The nanobody covers a largely helical patch on a Myb/SANT-like domain-containing protein from Kingdonia uniflora. The patch is rich in arginines, with aromatic and aliphatic side chains exposed among the charges.

Target sequence: MPVDKEYPRFFFDQFKVLWFIQQAQYEVDTYGIDGRGMLKLRSFGNIMEKGIQEFQQDVTYRNLRTRWVYLKDMYKTWETLKQLAGEGYDEVTNTFNLTEPRWAEILEVLPKAMRFKFNGLPNREQMTLLFAQI

Starting nanobody: QVQLQESGGGLVQPGGSLRLSCAASGSDIDEYTMGWYRQAPGKQREQVATIMLDGETNYADSVKGRFTISRDNAKNTVYLQMNSLKPEDTAVYYCNASLLLEGGSTEESWGQGTQVTVSS

The predicted pose of the binder on its target:
Amino acid sequence: MPVDKEYPRFFFDQFKVLWFIQQAQYEVDTYGIDGRGMLKLRSFGNIMEKGIQEFQQDVTYRNLRTRWVYLKDMYKTWETLKQLAGEGYDEVTNTFNLTEPRWAEILEVLPKAMRFKFNGLPNREQMTLLFAQI
Amino acid sequence: QVQLQESGGGLVQPGGSLRLSCAASGSDIDEYTMGWYRQAPGKQREQVATIMLDGETNYADSVKGRFTISRDNAKNTVYLQMNSLKPEDTAVYYCNASLLLEGGSTEESWGQGTQVTVSS
Repeated sequence: MPVDKEYPRFFFDQFKVLWFIQQAQYEVDTYGIDGRGMLKLRSFGNIMEKGIQEFQQDVTYRNLRTRWVYLKDMYKTWETLKQLAGEGYDEVTNTFNLTEPRWAEILEVLPKAMRFKFNGLPNREQMTLLFAQI
Repeated sequence: QVQLQESGGGLVQPGGSLRLSCAASGSDIDEYTMGWYRQAPGKQREQVATIMLDGETNYADSVKGRFTISRDNAKNTVYLQMNSLKPEDTAVYYCNASLLLEGGSTEESWGQGTQVTVSS
């Protein structure tokens, strides 16, 4: 059935992002991903159906695809930052112990890493399980 | 595909405040990283503030504590509240909508800009 247009618009929040990561993990485990590192179209469809039932909101393909691309890029940026930081990454605190000059060097080549200067990767464990092998 | 129209610029004294608005049409902005950029004469365009899909914000060091970016997805509008304005804030301010595509490229849209002049 097509999505009922009378449902309110779906917007992500912290709970729904984690929910999406968990649903995506199930889909990756069950059906794999495509050759471009995207969930398969059937998997987006499955998550849409579950999301409409769970939240009673108009969950769309565009909502989920855009969030997948965003989360994947965030994870890959964090992973690259870990490589650049080396021993500067503190796995216990999920933070980066780097000098200001070193941050300046990194941010010249990886400006998106700025979001991690004071905060680690949100949902680090779930994000790593989902994206490390993609 | 998304069209952006800035408003709210003008002439203001140092220490004053302005609120810029960026009205979007053609697409919903809730899936975009929205941002404000500025360009002074003879200078390169620089990032002022961005707000991401998850609400996380980033600010240039020169504006932290003085400027606040916000978004109202229901009104399809992004704002920049500018307080404690300084002459060095004088520039044309541009709204930007950015969407990361699965191939790693970015779909961007820019407004035409609004002039902010802070006269000492």

All structures and binding changes here come from computation, and none has been checked by experiment. Residues are numbered sequentially along each chain, without an antibody numbering scheme.

At the start, the binder's CDR1 loop meets target Arg9, Phe11, Arg62, Asn63 and Thr66. CDR2 gathers around target Tyr70 and Arg115, while CDR3 reaches target Arg36, Met38, Val69 and Asp73. Every replacement is in the binder, and each mutant is built on the running best and compared with it.

## Mutant 1: lysine at 54

The predicted effect of p.Asp54Lys in CDR2 is strongly negative. The aspartate hydrogen-bonds to target Tyr70 and forms a salt bridge with target Arg115, whereas the mutant cannot be placed reliably on the target. Reversing the charge probably turns attraction into repulsion.

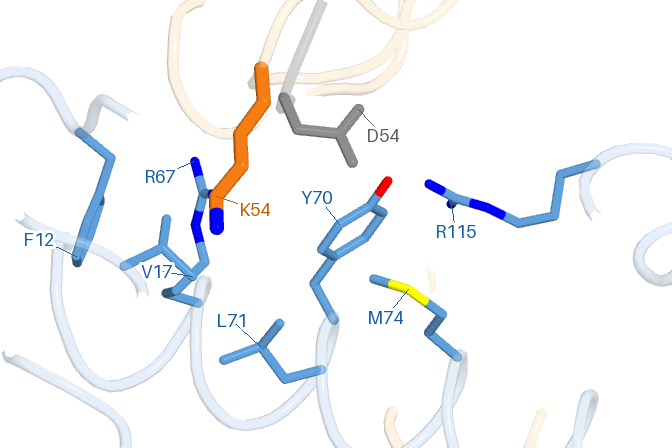
The p.Asp54Lys mutant is laid onto the earlier pose near target Arg67, Tyr70 and Arg115, with the old side chain gray, the new one orange and target residues blue. Only one of the repeated predictions is pictured each time, with dashes for its possible hydrogen bonds; a bond that most other predictions lack is treated as absent in the text.

## Mutant 2: aspartate at 103

With p.Gly103Asp in CDR3, predicted affinity rises, and this becomes the running best. Neither residue holds a steady contact with the target. Binder Leu53 gains a contact with target Arg67 elsewhere, but nothing local explains the improvement.

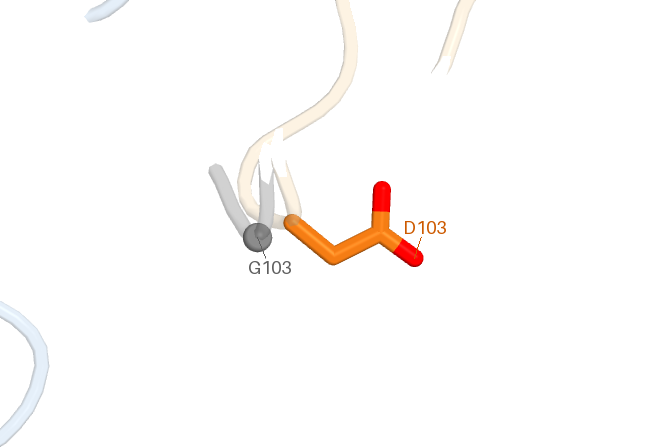
The p.Gly103Asp site, with no target residue near enough to draw.

## Mutant 3: aspartate at 102

Shortening a CDR3 side chain through p.Glu102Asp is expected to reduce affinity, so glutamate stays. Both acids rest against target Met38, which leaves the cause of the decline unclear.

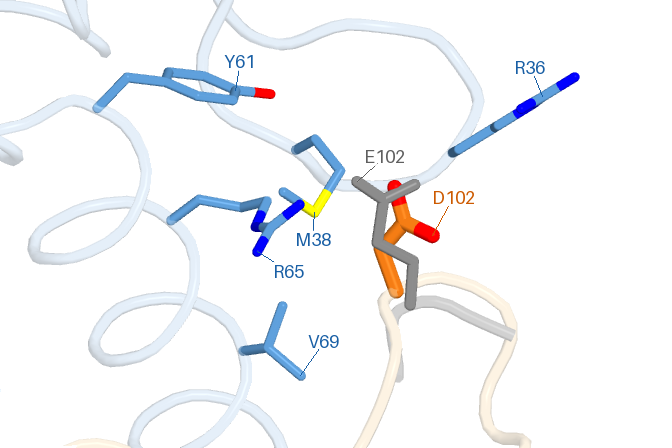
The p.Glu102Asp replacement beside target Arg36, Met38 and Arg65.

## Mutant 4: aspartate at 52

The CDR2 mutant p.Met52Asp outperforms the running best in silico and takes its place. Methionine simply lies against target Tyr70, while aspartate hydrogen-bonds to it and forms a salt bridge with target Arg115. Binder Asp54 switches from Arg115 to target Arg67, and binder Glu31 gains hydrogen bonds to target Thr66 and the Asn63 backbone. Giving each of these arginines its own acidic partner may account for the gain.

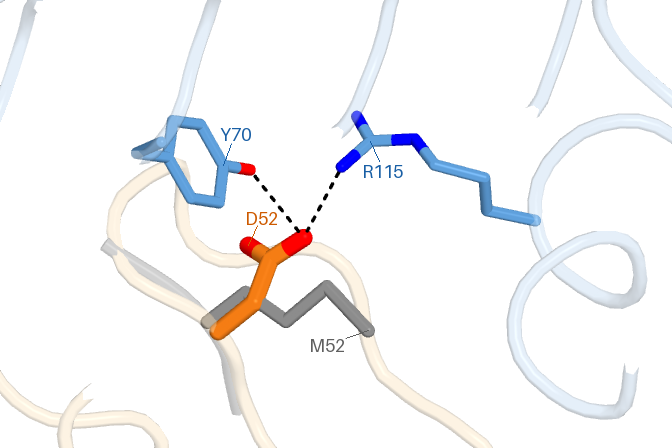
The p.Met52Asp replacement with target Tyr70 and Arg115.

## Mutant 5: tyrosine at 100

Predicted affinity falls sharply with p.Leu100Tyr in CDR3. Leucine sits against target Val69 and Asp73, but tyrosine lies against target Tyr70 and Lys112 instead. The rigid, bulky ring may fit this stretch of helix less well than leucine, which is retained.

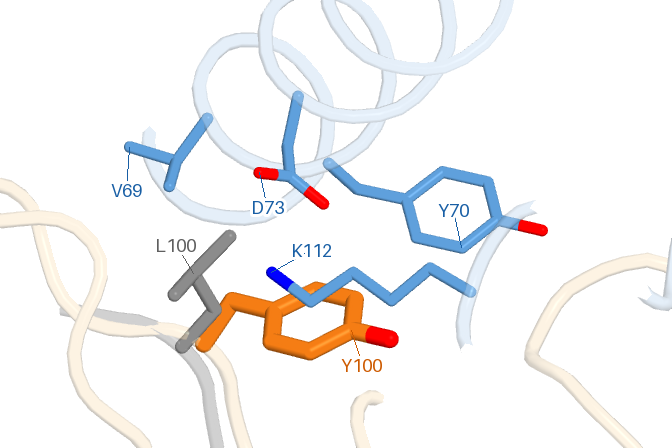
The p.Leu100Tyr replacement among target Val69, Tyr70, Asp73 and Lys112.

## Mutant 6: tyrosine at 31, valine at 56

Together, p.Glu31Tyr in CDR1 and p.Glu56Val in CDR2 have a positive predicted effect, and both are carried forward. Tyrosine keeps glutamate's packing against target Arg62 and Thr66 and a hydrogen bond to Asn63, although the Arg62 salt bridge and some other contacts go. Binder position 56 only grazes target Arg115 and Asn119, before and after. A broad ring may suit the surface by Arg62, but neither replacement can be credited alone.

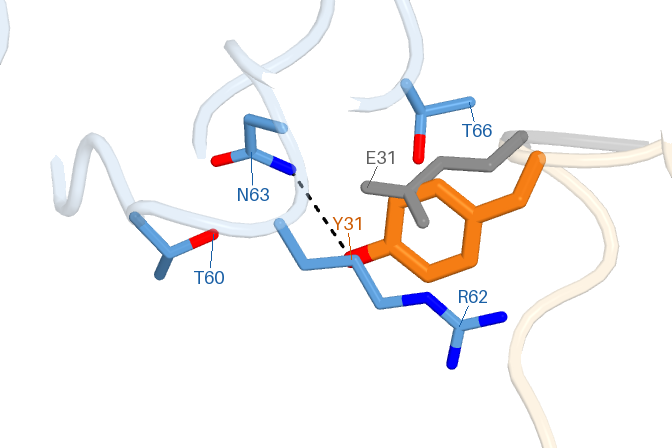
The p.Glu31Tyr replacement near target Arg62, Asn63 and Thr66.

## Mutant 7: threonine at 53

The p.Leu53Thr mutant is less likely to bind, by the model. In CDR2, leucine presses against target Tyr70, whereas threonine only brushes that ring and target Arg67. Binder Glu102 also loses a salt bridge with target Arg36. The shorter, more polar side chain probably supplies too little hydrophobic contact.

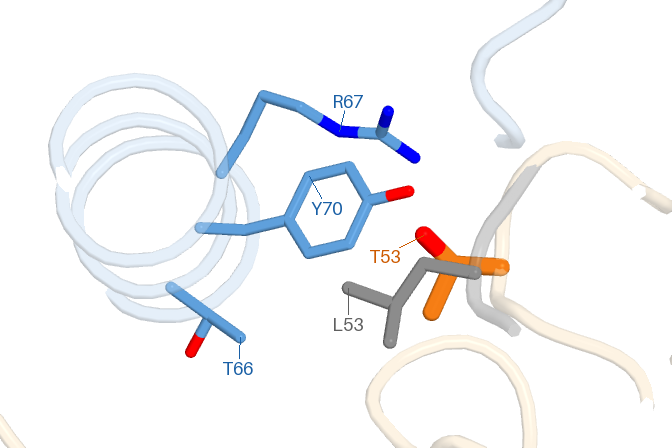
The p.Leu53Thr replacement beside target Thr66, Arg67 and Tyr70.

## Mutant 8: serine at 54, methionine at 100

Combining p.Asp54Ser with p.Leu100Met is expected to reduce affinity greatly. In the running best, the aspartate engages target Arg67 and Tyr70, and the leucine covers target Val69 and Asp73. The mutant has no dependable bound arrangement. Losing the negative charge is a plausible cause, though methionine may contribute.

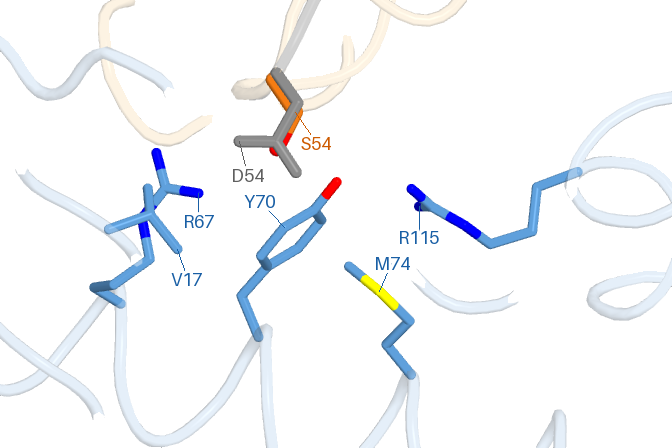
The p.Asp54Ser replacement, laid onto the earlier pose near target Arg67, Tyr70 and Arg115.

## Mutant 9: glutamate at 31, tryptophan at 53

The pair p.Tyr31Glu and p.Leu53Trp underperforms badly in silico. Tryptophan spreads beyond leucine's partner, target Tyr70, to reach Phe12, Asp13, Val17 and Arg67. Glutamate keeps target Thr66 but trades Arg62 and Asn63 for a salt bridge with Arg67. Meanwhile, binder Asp54 loses its hold on both Arg67 and Tyr70. The added contacts seem to displace more valuable ones.

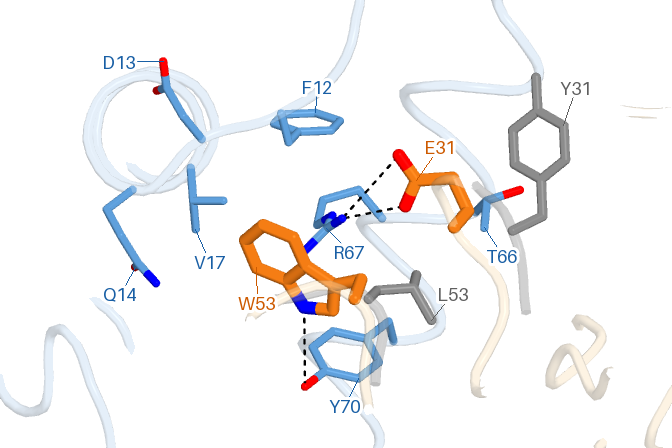
The p.Leu53Trp and p.Tyr31Glu replacements with target Phe12, Val17, Thr66, Arg67 and Tyr70.

## Mutant 10: aspartate at 31, tyrosine at 100

With p.Tyr31Asp and p.Leu100Tyr, predicted affinity falls steeply. Aspartate retains contact with target Asn63 and Thr66 but not Arg62. This time binder Tyr100 stays against target Val69 and Asp73, even hydrogen-bonding to the latter. Those contacts do not explain the loss, but Tyr100 is also costly alone, which makes it a likely contributor.

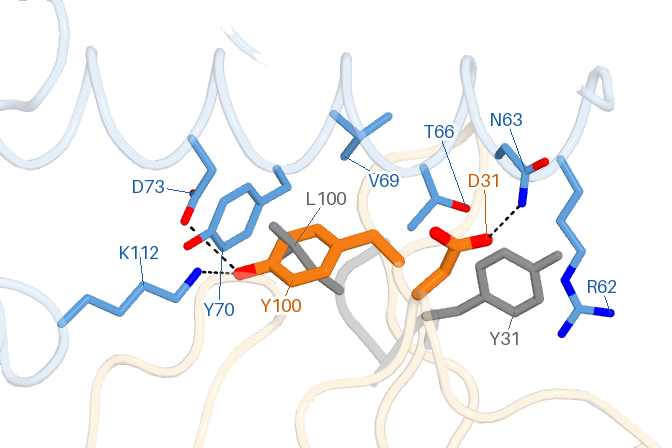
The p.Leu100Tyr and p.Tyr31Asp replacements near target Arg62, Asn63, Thr66, Val69 and Asp73.

## Mutant 11: aspartate at 31, methionine at 52

The predicted effect of p.Tyr31Asp with p.Asp52Met is negative. Binder Asp31 forms a salt bridge with target Arg62 but lacks tyrosine's hydrogen bond to Asn63. Methionine merely leans on target Arg115, giving up the salt bridge there and the hydrogen bond to target Tyr70. Binder Asp54 also loses its bridge to target Arg67. This fits the value of Asp52 in mutant 4, although both replacements may matter.

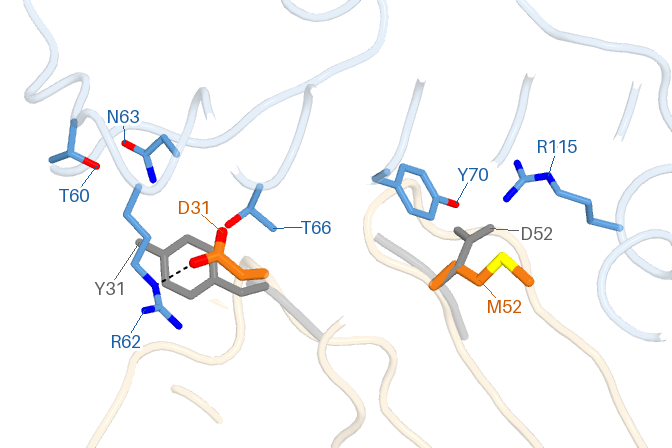
The p.Tyr31Asp and p.Asp52Met replacements with target Arg62, Thr66, Tyr70 and Arg115.

## Mutant 12: phenylalanine at 31, isoleucine at 32

A mutant carrying p.Tyr31Phe and p.Tyr32Ile in CDR1 is much less likely to bind, by the model. Phenylalanine keeps none of tyrosine's steady contacts with target Arg62, Asn63 and Thr66, while binder position 32 shifts from skimming Arg62 to skimming Thr66. Contacts of binder Asn73 with target Phe11 and binder Glu102 with target Met38 also disappear. Either the missing hydroxyl at 31 or the altered neighbour could unsettle the loop.

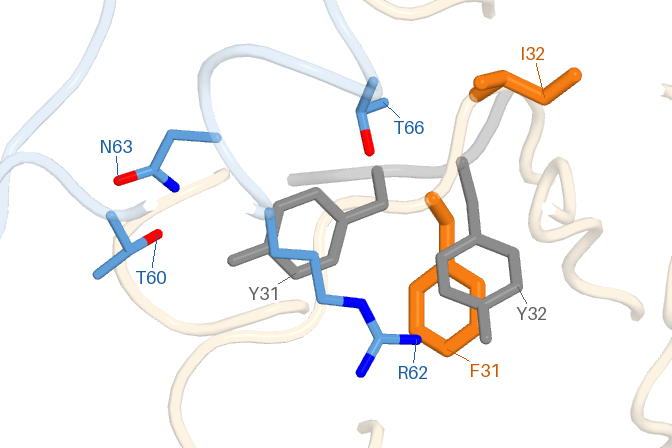
The p.Tyr31Phe and p.Tyr32Ile replacements beside target Arg62, Asn63 and Thr66.

## Mutant 13: valine at 29

Predicted affinity is essentially unchanged by p.Ile29Val, so the running best stands. Neither side chain at this CDR1 position steadily touches the target. Binder Asp28 and Asp30 lose packing and a salt bridge, respectively, with target Arg9, suggesting that these interactions have some slack.

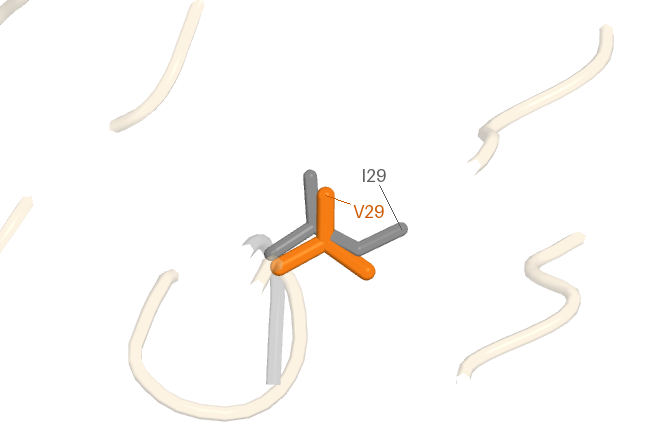
The p.Ile29Val site, with no target residue close enough to show.

## Mutant 14: aspartate at 104

The predicted effect of p.Gly104Asp in CDR3 is roughly neutral, and glycine stays. Its backbone hydrogen-bonds to target Lys112, whereas aspartate makes no lasting contact. That bond appears to contribute little.

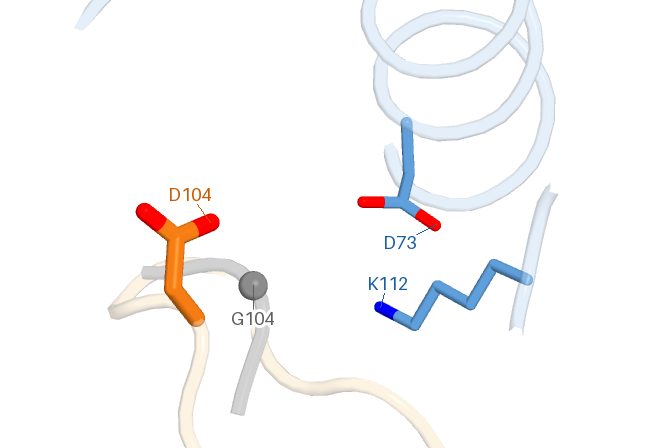
The p.Gly104Asp replacement near target Asp73 and Lys112.

## Mutant 15: glutamate at 53

The p.Leu53Glu mutant underperforms by a wide margin in silico. Glutamate still touches target Tyr70 and adds a salt bridge with target Arg67, while binder Glu102 loses its bridge to target Arg36. Placing another acid between binder Asp52 and Asp54 may cost more in repulsion and lost hydration than the new pairing repays.

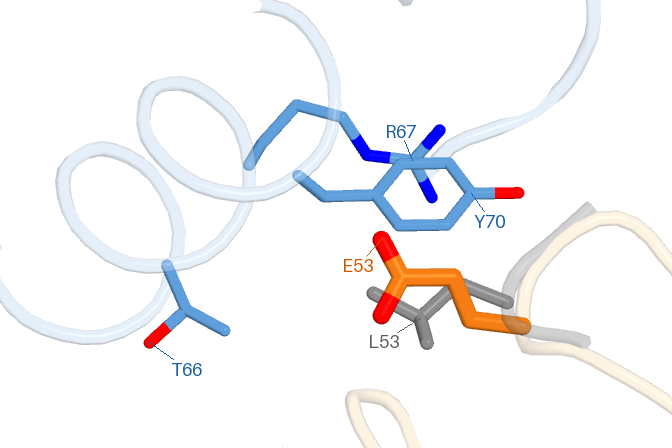
The p.Leu53Glu replacement with target Thr66, Arg67 and Tyr70.

## Mutant 16: serine at 31, lysine at 100

Pairing p.Tyr31Ser with p.Leu100Lys leaves predicted affinity about level, and neither is kept. Serine hydrogen-bonds to target Thr66 but gives up Arg62 and Asn63. Lysine preserves contact with target Val69 and forms a salt bridge with Asp73, though it approaches the like charge of target Lys112. Contacts elsewhere shift too, and the gains and losses may cancel.

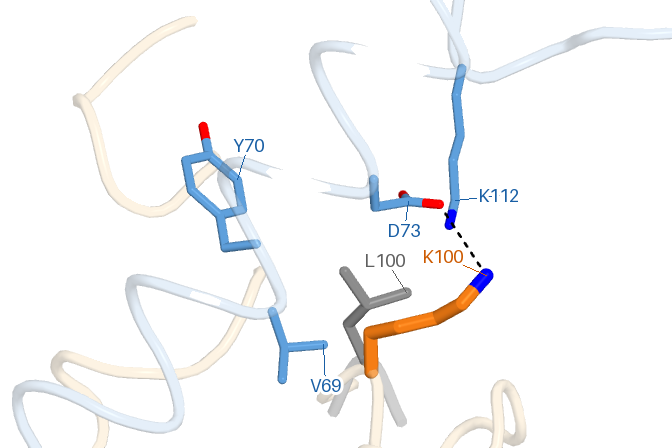
The p.Leu100Lys replacement among target Val69, Asp73 and Lys112.

## Mutant 17: isoleucine at 102

By the model, p.Glu102Ile is about as likely to bind as the running best, and it is not adopted. Isoleucine loses glutamate's salt bridges with target Arg36 and Arg65 but stays against target Met38. Hydrophobic contact may make up for the lost charge pairs, something the short, polar aspartate of mutant 3 would do poorly.

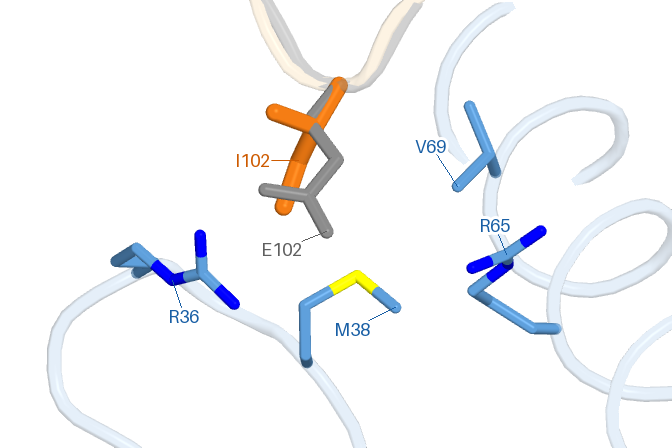
The p.Glu102Ile replacement beside target Arg36, Met38 and Arg65.

## Mutant 18: arginine at 53

The replacement p.Leu53Arg is expected to reduce affinity severely. Leucine rests on target Tyr70, but with arginine the model finds no convincing way to seat the binder. A long, positive side chain is probably unwelcome so near target Arg67.

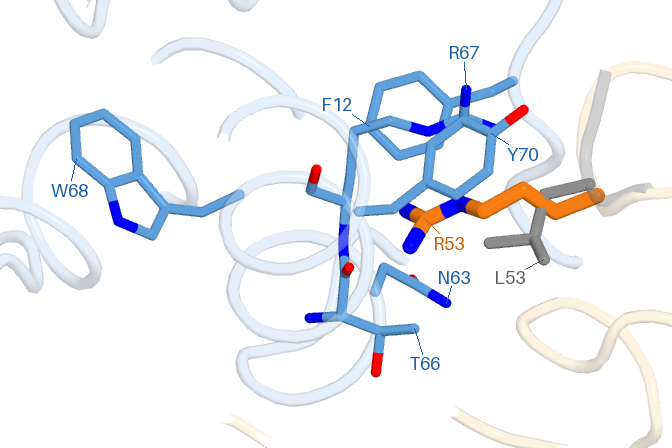
The p.Leu53Arg mutant laid onto the earlier pose near target Thr66, Arg67 and Tyr70.

## What this target wants

The overall best is mutant 6, which carries p.Glu31Tyr, p.Met52Asp, p.Glu56Val and p.Gly103Asp. It far outperforms the starting nanobody in silico, and its interface is predicted with confidence.

Final sequence: QVQLQESGGGLVQPGGSLRLSCAASGSDIDYYTMGWYRQAPGKQREQVATIDLDGVTNYADSVKGRFTISRDNAKNTVYLQMNSLKPEDTAVYYCNASLLLEDGSTEESWGQGTQVTVSS

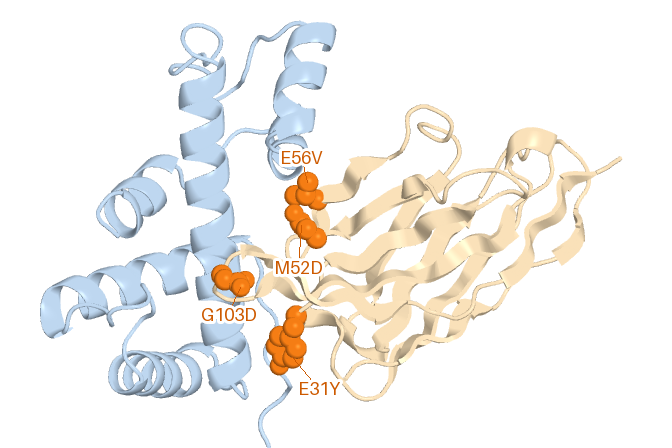
The whole final complex, with the target pale blue, the binder pale orange and side chains that differ from the start as orange spheres.

Above all, the predictions favor an acid, a medium-sized hydrophobic residue and another acid in CDR2. Binder Asp52 and Asp54 pair with target Arg115 and Arg67 and hydrogen-bond to target Tyr70, while binder Leu53 lies against its ring.

On either side, they favor binder Tyr31 over target Arg62, Asn63 and Thr66, though its benefit is never isolated, and binder Leu100 against target Val69 and Asp73. Lysine at 100 is tolerated alongside serine at 31. Binder position 102 accepts glutamate or isoleucine by target Met38, and binder Asp103 helps without a steady contact.

The predictions argue against positive charge at binder positions 53 and 54, threonine or glutamate at 53, tyrosine at 100 and aspartate at 102. Tryptophan at 53 and the joint change to Phe31 and Ile32 also fare poorly, with individual effects unresolved. Even on this arginine-rich surface, an extra salt bridge is no guarantee of higher predicted affinity: the favored designs place acids beside the arginines while keeping the hydrophobic contact between them.